# A helical minibinder for an archaeal Roadblock/LAMTOR2 protein

The starting design is a 77-residue minibinder that lays two helices against an archaeal Roadblock/LAMTOR2 domain-containing protein.

Target sequence: MIERTAEVSQKAVERINKLLKEENYPGNIDILLIDRFGNLVAQRIRYSDIEEAMESTFTLIASCNTISKTFAQGDATECIIRGEKGYIIAVEVEPTILVAAGIPDRQLGIMLQRLRSTAKKIKKIIEEDAMEKVTV

Starting design: SLEEIIAKNQRRITLLIIAIGLLTIQLVRTIKELAESDGDDEEDLKEEIEMIKEQIESAKQRLARVIEAQKKAIAQL

Backbone model:
């Protein structure tokens, strides 16, 4: 049986979008969530092209995993990029990748903690959705 | 503009080609890891191999769609 490439149901997408709205990340920060196949789960992108952001994130994670394994550190779990205008943080929490872009220097530590917390909440939503499919 | 769409599509094509190459490296490494396994991780490694194959297939399908969109954009010049 060939499984679908999309891993997140529309019901879970709706719950995740509600969560992201409640998290109320600052307006200068772009937020993106994709699954491990590159499918869009959620976004609040204001300053970037959504398709390029999705594909850049997918390629970034593949590169991070390749590099991390090259140095015998296993799969990558987080990536932090410091650009000229701010930080990009990608947090991988199976099966999704959560990205925030446009983070000012002085907000890096707080934002990293927020993203890890949000990623854990997203994982719980996806796990609960998957368990509902099994019990129904 | 049309030129901006064409430039964007070209960058998307490049990104997807790179991703497929990186995933192929991961696939080859995981297959080697399975061949060297003592048996403890065999089921996990087989599942990982199938997942990477699906990621590659998904990326190939997306690449095909972007290539088709690029052909249509170029035809409108």
């Amino acid at each position: 049986m060939i499984e679908r490439t999309a891993e997140v149901s529309q019901k879970a997408v709706e719950r995740i979008n509600k969560l992201l709205k409640e998290e109320n990340y600052p307006g200068n920060i772009d937020i993106l969530l994709i699954d491990r196949f590159g499918n869009l789960v959620a976004q609040r992108i204001r300053y970037s092209d959504i398709e390029e952001a999705m594909e850049s994130t997918f390629t970034l994670i593949a590169s991070c995993n390749t590099i991390s394994k090259t140095f015998a550190q296993g799969d990558a779990t987080e990536c932090i990029i410091r650009g000229e205008k701010g930080y990009i943080i990608a947090v991988e929490v199976e099966p999704t990748i959560l990205v925030a872009a446009g983070i000012p220097d002085r907000q890096l530590g707080i934002m990293l903690q927020r993203l890890r917390s949000t990623a854990k909440k997203i994982k719980k939503i996806i796990e609960e959705d998957a368990m509902e499919k099994v019990t129904v | 503009s049309l030129e901006e769409i064409i430039a964007k599509n070209q960058r998307r094509i490049t990104l997807l080609i790179i991703a497929i190459g990186l995933l192929t490296i991961q696939l080859v490494r995981t297959i080697k890891e399975l061949a060297e396994s003592d048996g403890d991780d065999e089921e996990d490694l087989k599942e990982e191999i199938e997942m990477i194959k699906e990621q590659i297939e998904s990326a190939k399908q997306r690449l095909a769609r972007v290539i088709e969109a690029q052909k249509k954009a170029i035809a409108q010049l």

The binder's first helix follows a target helix running from acidic Glu51, Glu52 and Glu55, past Phe58, Thr59 and Ala62, to Thr66 and Thr70. Its second helix meets the target loop bearing Arg36 and Phe37.

All structures are models, and every statement about binding is a prediction drawn from them rather than a measurement. Each mutant is compared with the parent sequence, the best design up to that point. Below, residues belong to the binder unless assigned to the target.

## The polar edge and the acidic patch

The first mutant has aspartate in place of Gln26, which hydrogen-bonds to the backbone of target Ala62, and isoleucine in place of Met51, which rests on target Arg36. The pair is predicted to improve binding and enters the parent sequence. Asp26 hydrogen-bonds to target Thr66, Ile51 grazes target Phe37, and Arg62 takes over from Arg12 in a salt bridge with target Glu55. Neither replacement can be credited separately.

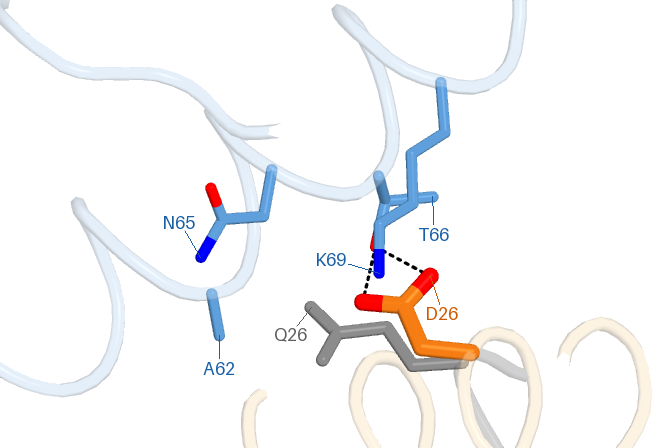
Aspartate in place of Gln26 near target Ala62, Asn65, Thr66 and Lys69, with the old side chain gray, the new one orange and target residues blue. In every panel, a dashed line is a polar contact in that particular model; the description keeps to bonds found in a majority of the models.

Leucine goes in place of Arg12, which in this parent forms a salt bridge with target Glu51. The replacement is computed to be favorable and is kept. Leu12 lies against target Glu51, Glu52 and Glu55, and Lys8 also settles against target Glu51. Covering the glutamates' hydrocarbon stems may be worth more than an exposed ion pair.

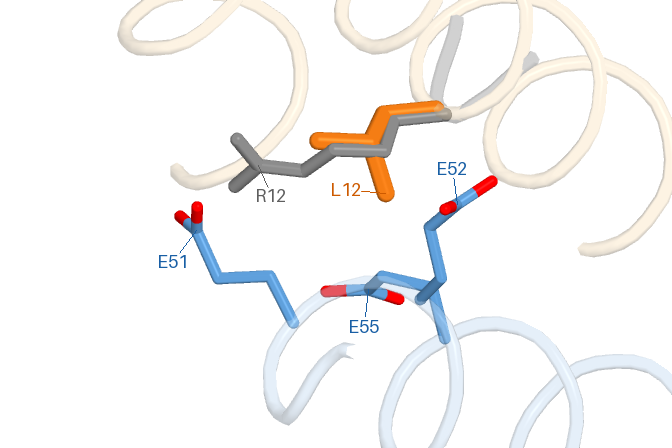
Leucine in place of Arg12, with target Glu51, Glu52 and Glu55.

## The target loop and neighboring helix

One mutant combines aspartate in place of Glu48, the salt-bridge partner of target Lys69, with leucine in place of Gln55, which hydrogen-bonds to the backbone of target Arg36 and touches target Phe37. It is predicted to impair binding severely and is dropped. Leu55 touches both loop residues but cannot make the hydrogen bond, and Asp48 loses the salt bridge. Either loss could contribute.

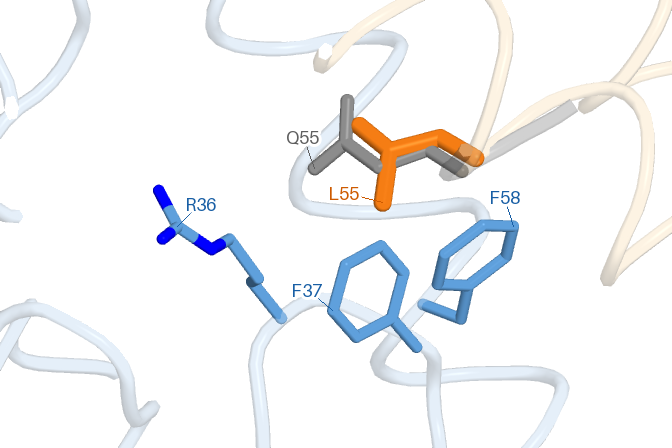
Leucine in place of Gln55, with target Arg36, Phe37 and Phe58.

Leu23 sits against target Phe58 and Ala62. Methionine in its place is computed to be unfavorable. Met23 retains only target Phe58, suggesting that branched leucine fills this space better than a flexible chain.

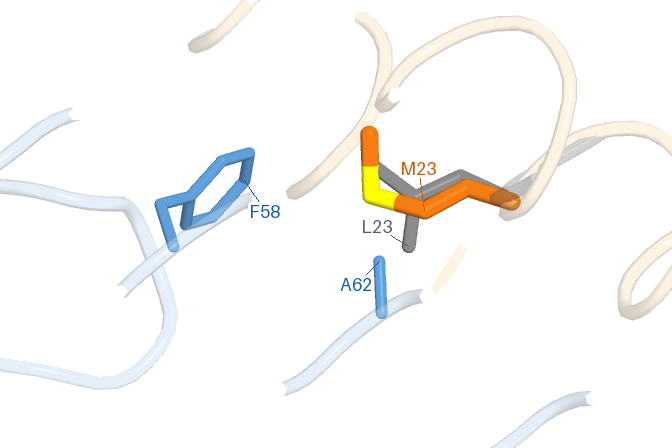
Methionine in place of Leu23, with target Phe58 and Ala62.

Tryptophan in place of Ile51, which now rests on target Arg36, is predicted to impair binding. Trp51 touches the same arginine, so the contacts do not explain the result.

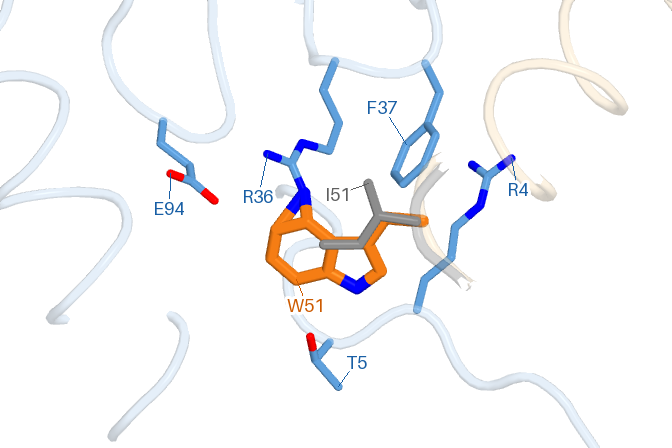
Tryptophan in place of Ile51, with target Arg4, Thr5, Arg36, Phe37 and Glu94.

## The first helix and its flank

Tyrosine in place of Leu12, over the target's glutamates, is paired with valine in place of Ile18, which touches target Thr59. The combination is computed to be strongly unfavorable. No reliable bound arrangement emerges, leaving it unclear whether the bulkier ring, the shorter valine or both are responsible.

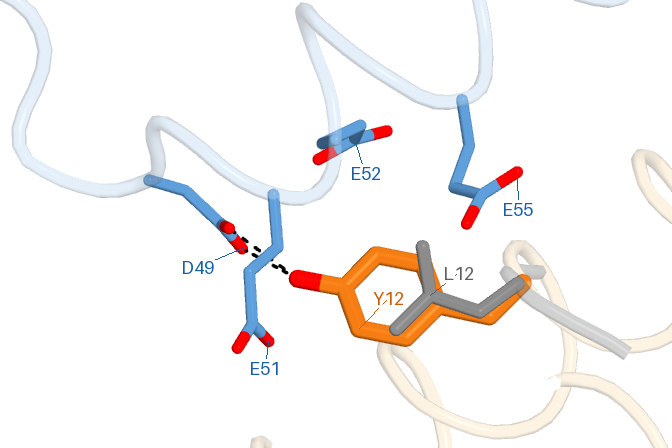
Tyrosine in place of Leu12, with target Asp49, Glu51, Glu52 and Glu55.

Another mutant carries valine in place of Leu15, which contacts target Glu55, Ser56 and Thr59, and asparagine in place of Asp26, the hydrogen-bond partner of target Thr66. Together they are predicted to impair binding. Asn26 preserves that bond, whereas Val15 no longer reaches target Ser56. Reduced packing is a plausible cause, although the lost charge may also matter.

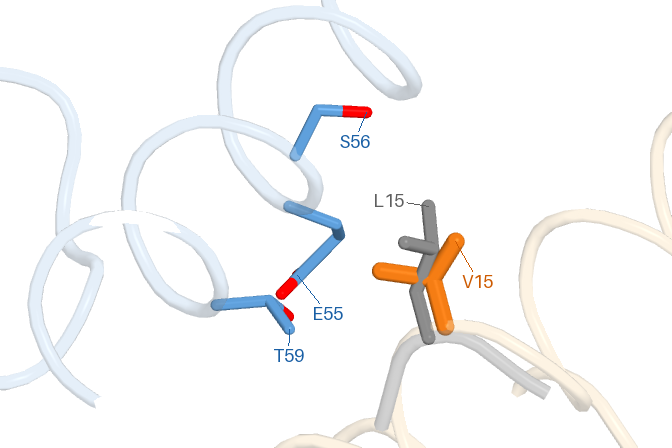
Valine in place of Leu15, with target Glu55, Ser56 and Thr59.

With asparagine in place of Ile51, beside target Arg36, the mutant is computed to be unfavorable. Asn51 only brushes target Arg36 and Phe37. Given the tryptophan result, this position seems to suit a medium-sized nonpolar side chain.

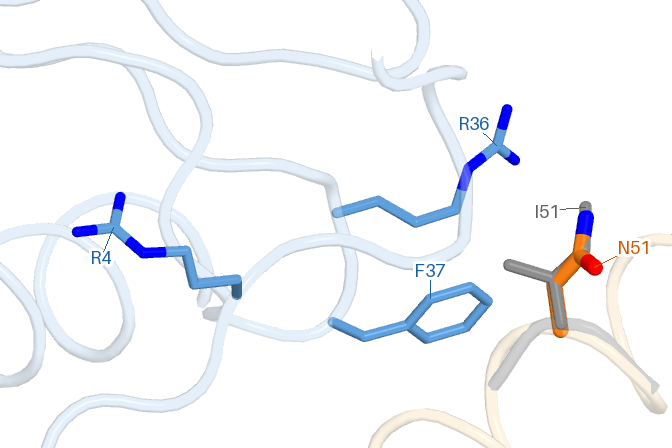
Asparagine in place of Ile51, with target Arg4, Arg36 and Phe37.

## The middle of the interface

Valine in place of Leu22 is combined with asparagine in place of Arg62. The leucine covers target Ala62, Ser63 and Thr66, while the arginine pairs with target Glu55 and hydrogen-bonds to the backbone of target Phe37. A large impairment of binding is predicted. Val22 packs only against target Ala62, and Asn62 has no persistent partner. A new backbone hydrogen bond from Val22 to target Thr66 and a salt bridge from Arg65 to target Glu51 apparently cannot compensate.

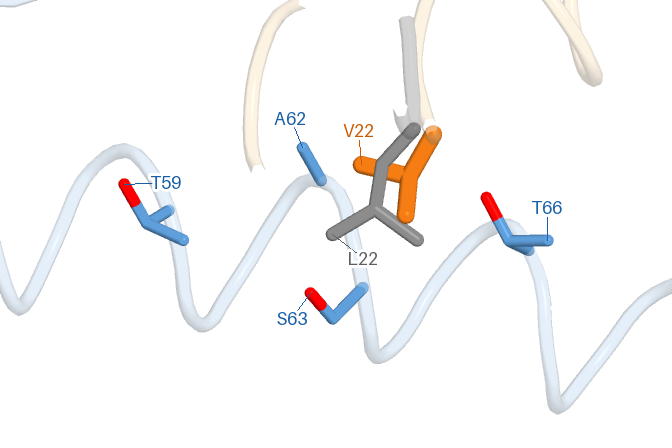
Valine in place of Leu22, with target Thr59, Ala62, Ser63 and Thr66.

Ala19 lies against target Phe58 and Thr59. Glutamine in its place is computed to be highly unfavorable. Gln19 adds a hydrogen bond to target Glu55, but Leu23 and Ala59 both lose target Phe58. The longer side chain probably props the surfaces apart.

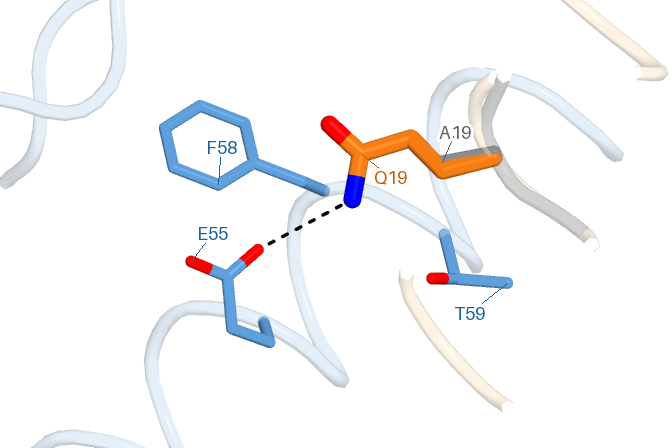
Glutamine in place of Ala19, with target Glu55, Phe58 and Thr59.

Phenylalanine in place of Leu22, over target Ala62, Ser63 and Thr66, is predicted to improve binding, and this mutant becomes the parent sequence. Phe22 keeps those contacts and adds a backbone hydrogen bond to target Thr66, against which Asp26 now also packs. These small target residues likely leave room for a broad ring.

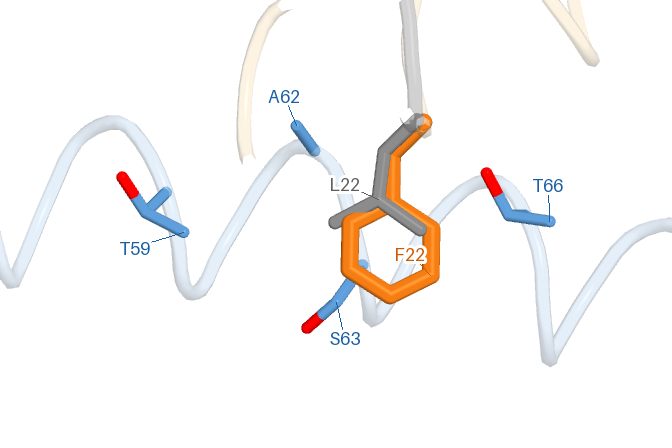
Phenylalanine in place of Leu22, with target Thr59, Ala62, Ser63 and Thr66.

Phenylalanine in place of Ala19, against target Phe58 and Thr59, is computed to be strongly unfavorable. The ring extends to target Ala62, but Leu23 loses its target contacts and Phe22 its backbone hydrogen bond, while Asp26 gains a salt bridge with target Lys69. Since polar and aromatic replacements both disturb the neighbors, size is the likely constraint.

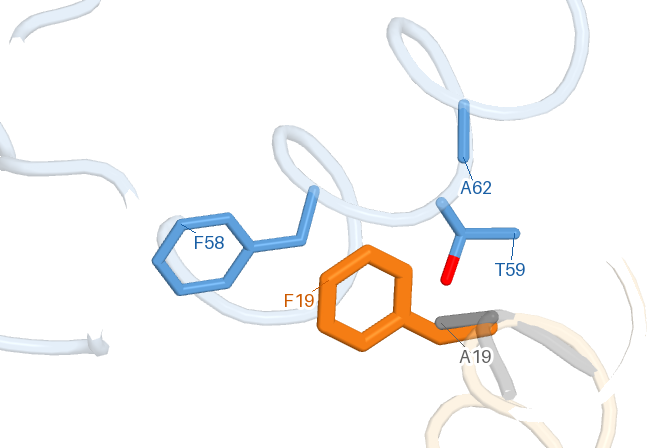
Phenylalanine in place of Ala19, with target Phe58, Thr59 and Ala62.

Valine in place of Leu15, which spans target Glu55, Ser56 and Thr59, is next examined alone. It is predicted to impair binding. Val15 keeps the backbone hydrogen bond to target Thr59 but packs only against target Glu55, consistent with too short a reach.

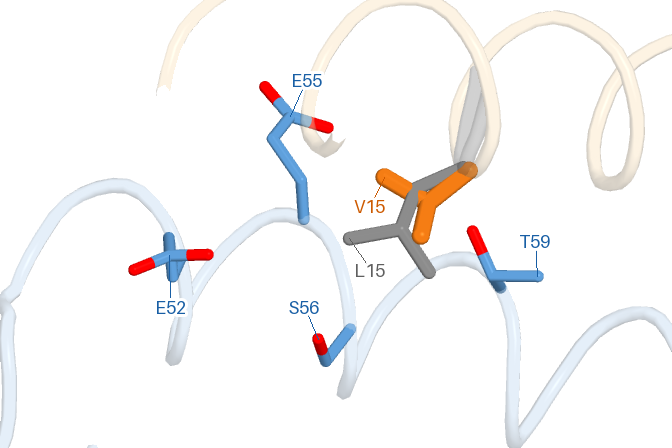
Valine in place of Leu15, with target Glu52, Glu55, Ser56 and Thr59.

## The binder's loop and positions along both helices

Asparagine in place of Asp41, a loop residue without lasting target contact, is computed to be essentially neutral, and the parent sequence stays. Asn41 has no steady partner either, so charge here probably matters little.

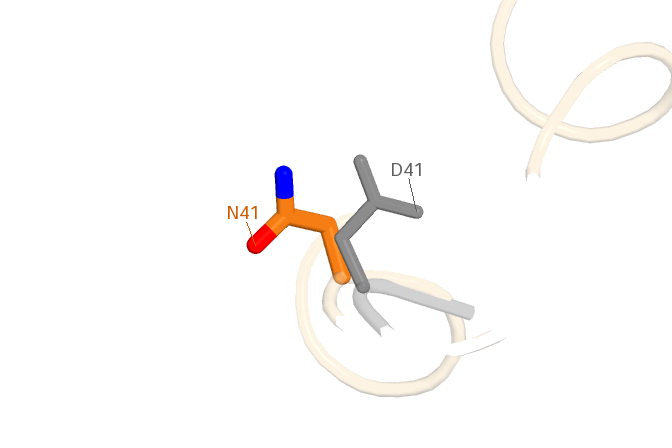
Asparagine in place of Asp41, with no target residue close enough to be drawn.

Alanine in place of Leu15 shortens the side chain lying on target Glu55, Ser56 and Thr59. The replacement is computed to be unfavorable. Ala15 retains only the backbone hydrogen bond, and scattered new contacts by Arg29, Arg62 and Arg65 do not appear to offset the lost packing.

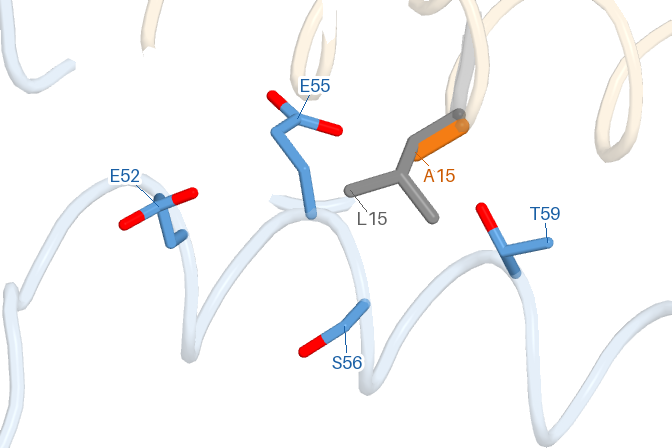
Alanine in place of Leu15, with target Glu52, Glu55, Ser56 and Thr59.

Glu48 pairs with target Lys69 but also lies near the like charge of target Asp75. Aspartate in its place, on its own, is predicted to leave binding about unchanged and is not adopted. Asp48 makes no steady contact, so the salt bridge seems dispensable, perhaps because repulsion offsets it. This points to Leu55 as the main liability in the earlier pairing, although the parent sequence has since changed.

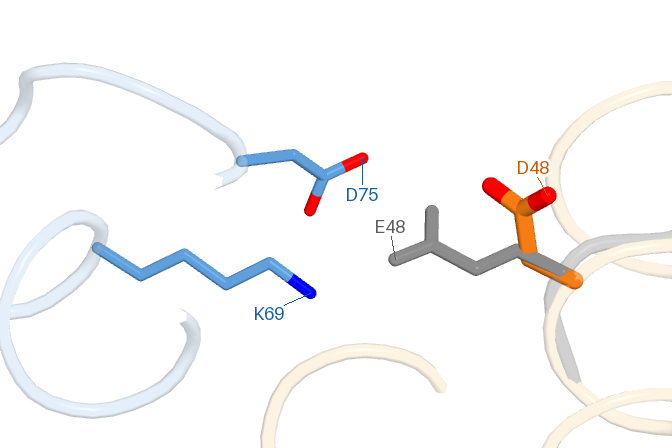
Aspartate in place of Glu48, with target Lys69 and Asp75.

Alanine in place of Leu15, on the target helix, is combined with phenylalanine in place of Arg62, which links target Glu55 to the backbone of target Phe37. The mutant is predicted to impair binding greatly. The model finds no dependable docking. Because Ala15 alone costs less, replacing the arginine probably adds to the damage.

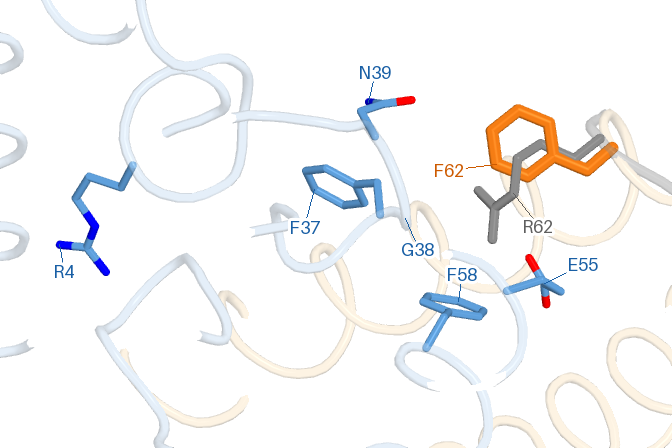
Phenylalanine in place of Arg62, with target Arg4, Phe37, Gly38, Asn39, Glu55 and Phe58.

Lysine in place of Arg65, which lies near the positive charge of target Arg4, is computed to be roughly neutral and is not kept. Lys65 has no lasting target contact, suggesting that this position is peripheral.

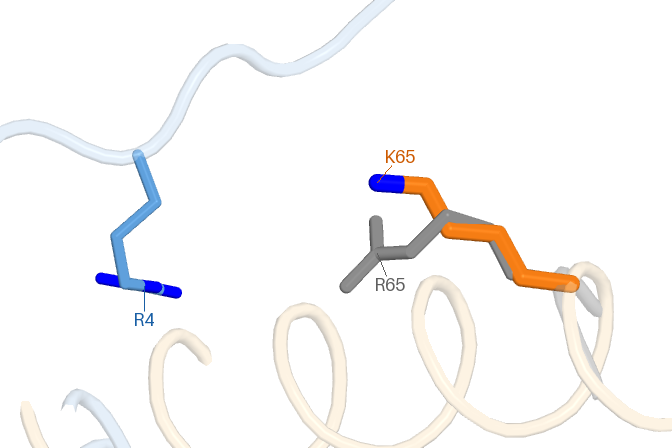
Lysine in place of Arg65, with target Arg4.

## The resulting complex

The best design is the Phe22 mutant, which also carries Leu12, Asp26 and Ile51. It is predicted to bind far better than the starting design, with a confidently modeled interface.

Final design: SLEEIIAKNQRLITLLIIAIGFLTIDLVRTIKELAESDGDDEEDLKEEIEIIKEQIESAKQRLARVIEAQKKAIAQL

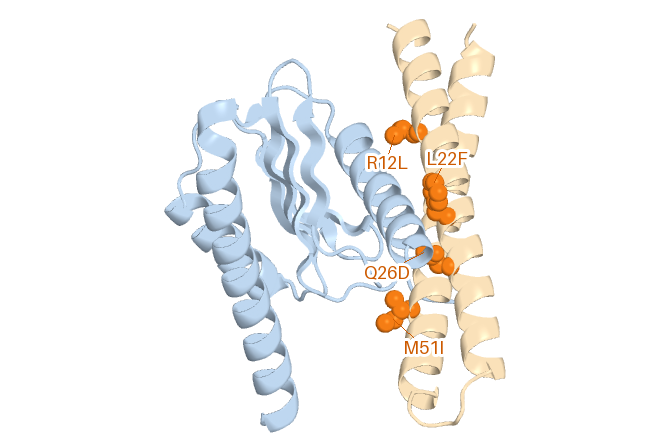
The whole final complex, with the target pale blue, the binder pale orange and side chains that differ from the start as orange spheres.

## What the predictions favor

Along the target helix, the predictions favor nonpolar side chains sized to each site: leucine at binder position 12 over the glutamate stems, leucine at 15 and 23, alanine at 19 against target Phe58 and Thr59, and phenylalanine at 22 over target Ala62, Ser63 and Thr66.

Around this strip, they favor isoleucine at 51 beside target Arg36, along with polar anchors: Asp26 toward target Thr66, Gln55 toward the target loop's backbone, and Arg62 between that loop and target Glu55. Evidence for these anchors comes only from paired replacements. Positions 41, 48 and 65 tolerate the conservative changes examined.

The changes to avoid are enlarging Ala19, shortening Leu15, and using methionine at 23 or tryptophan or asparagine at 51. Removing the polar groups that reach the target loop also appears costly.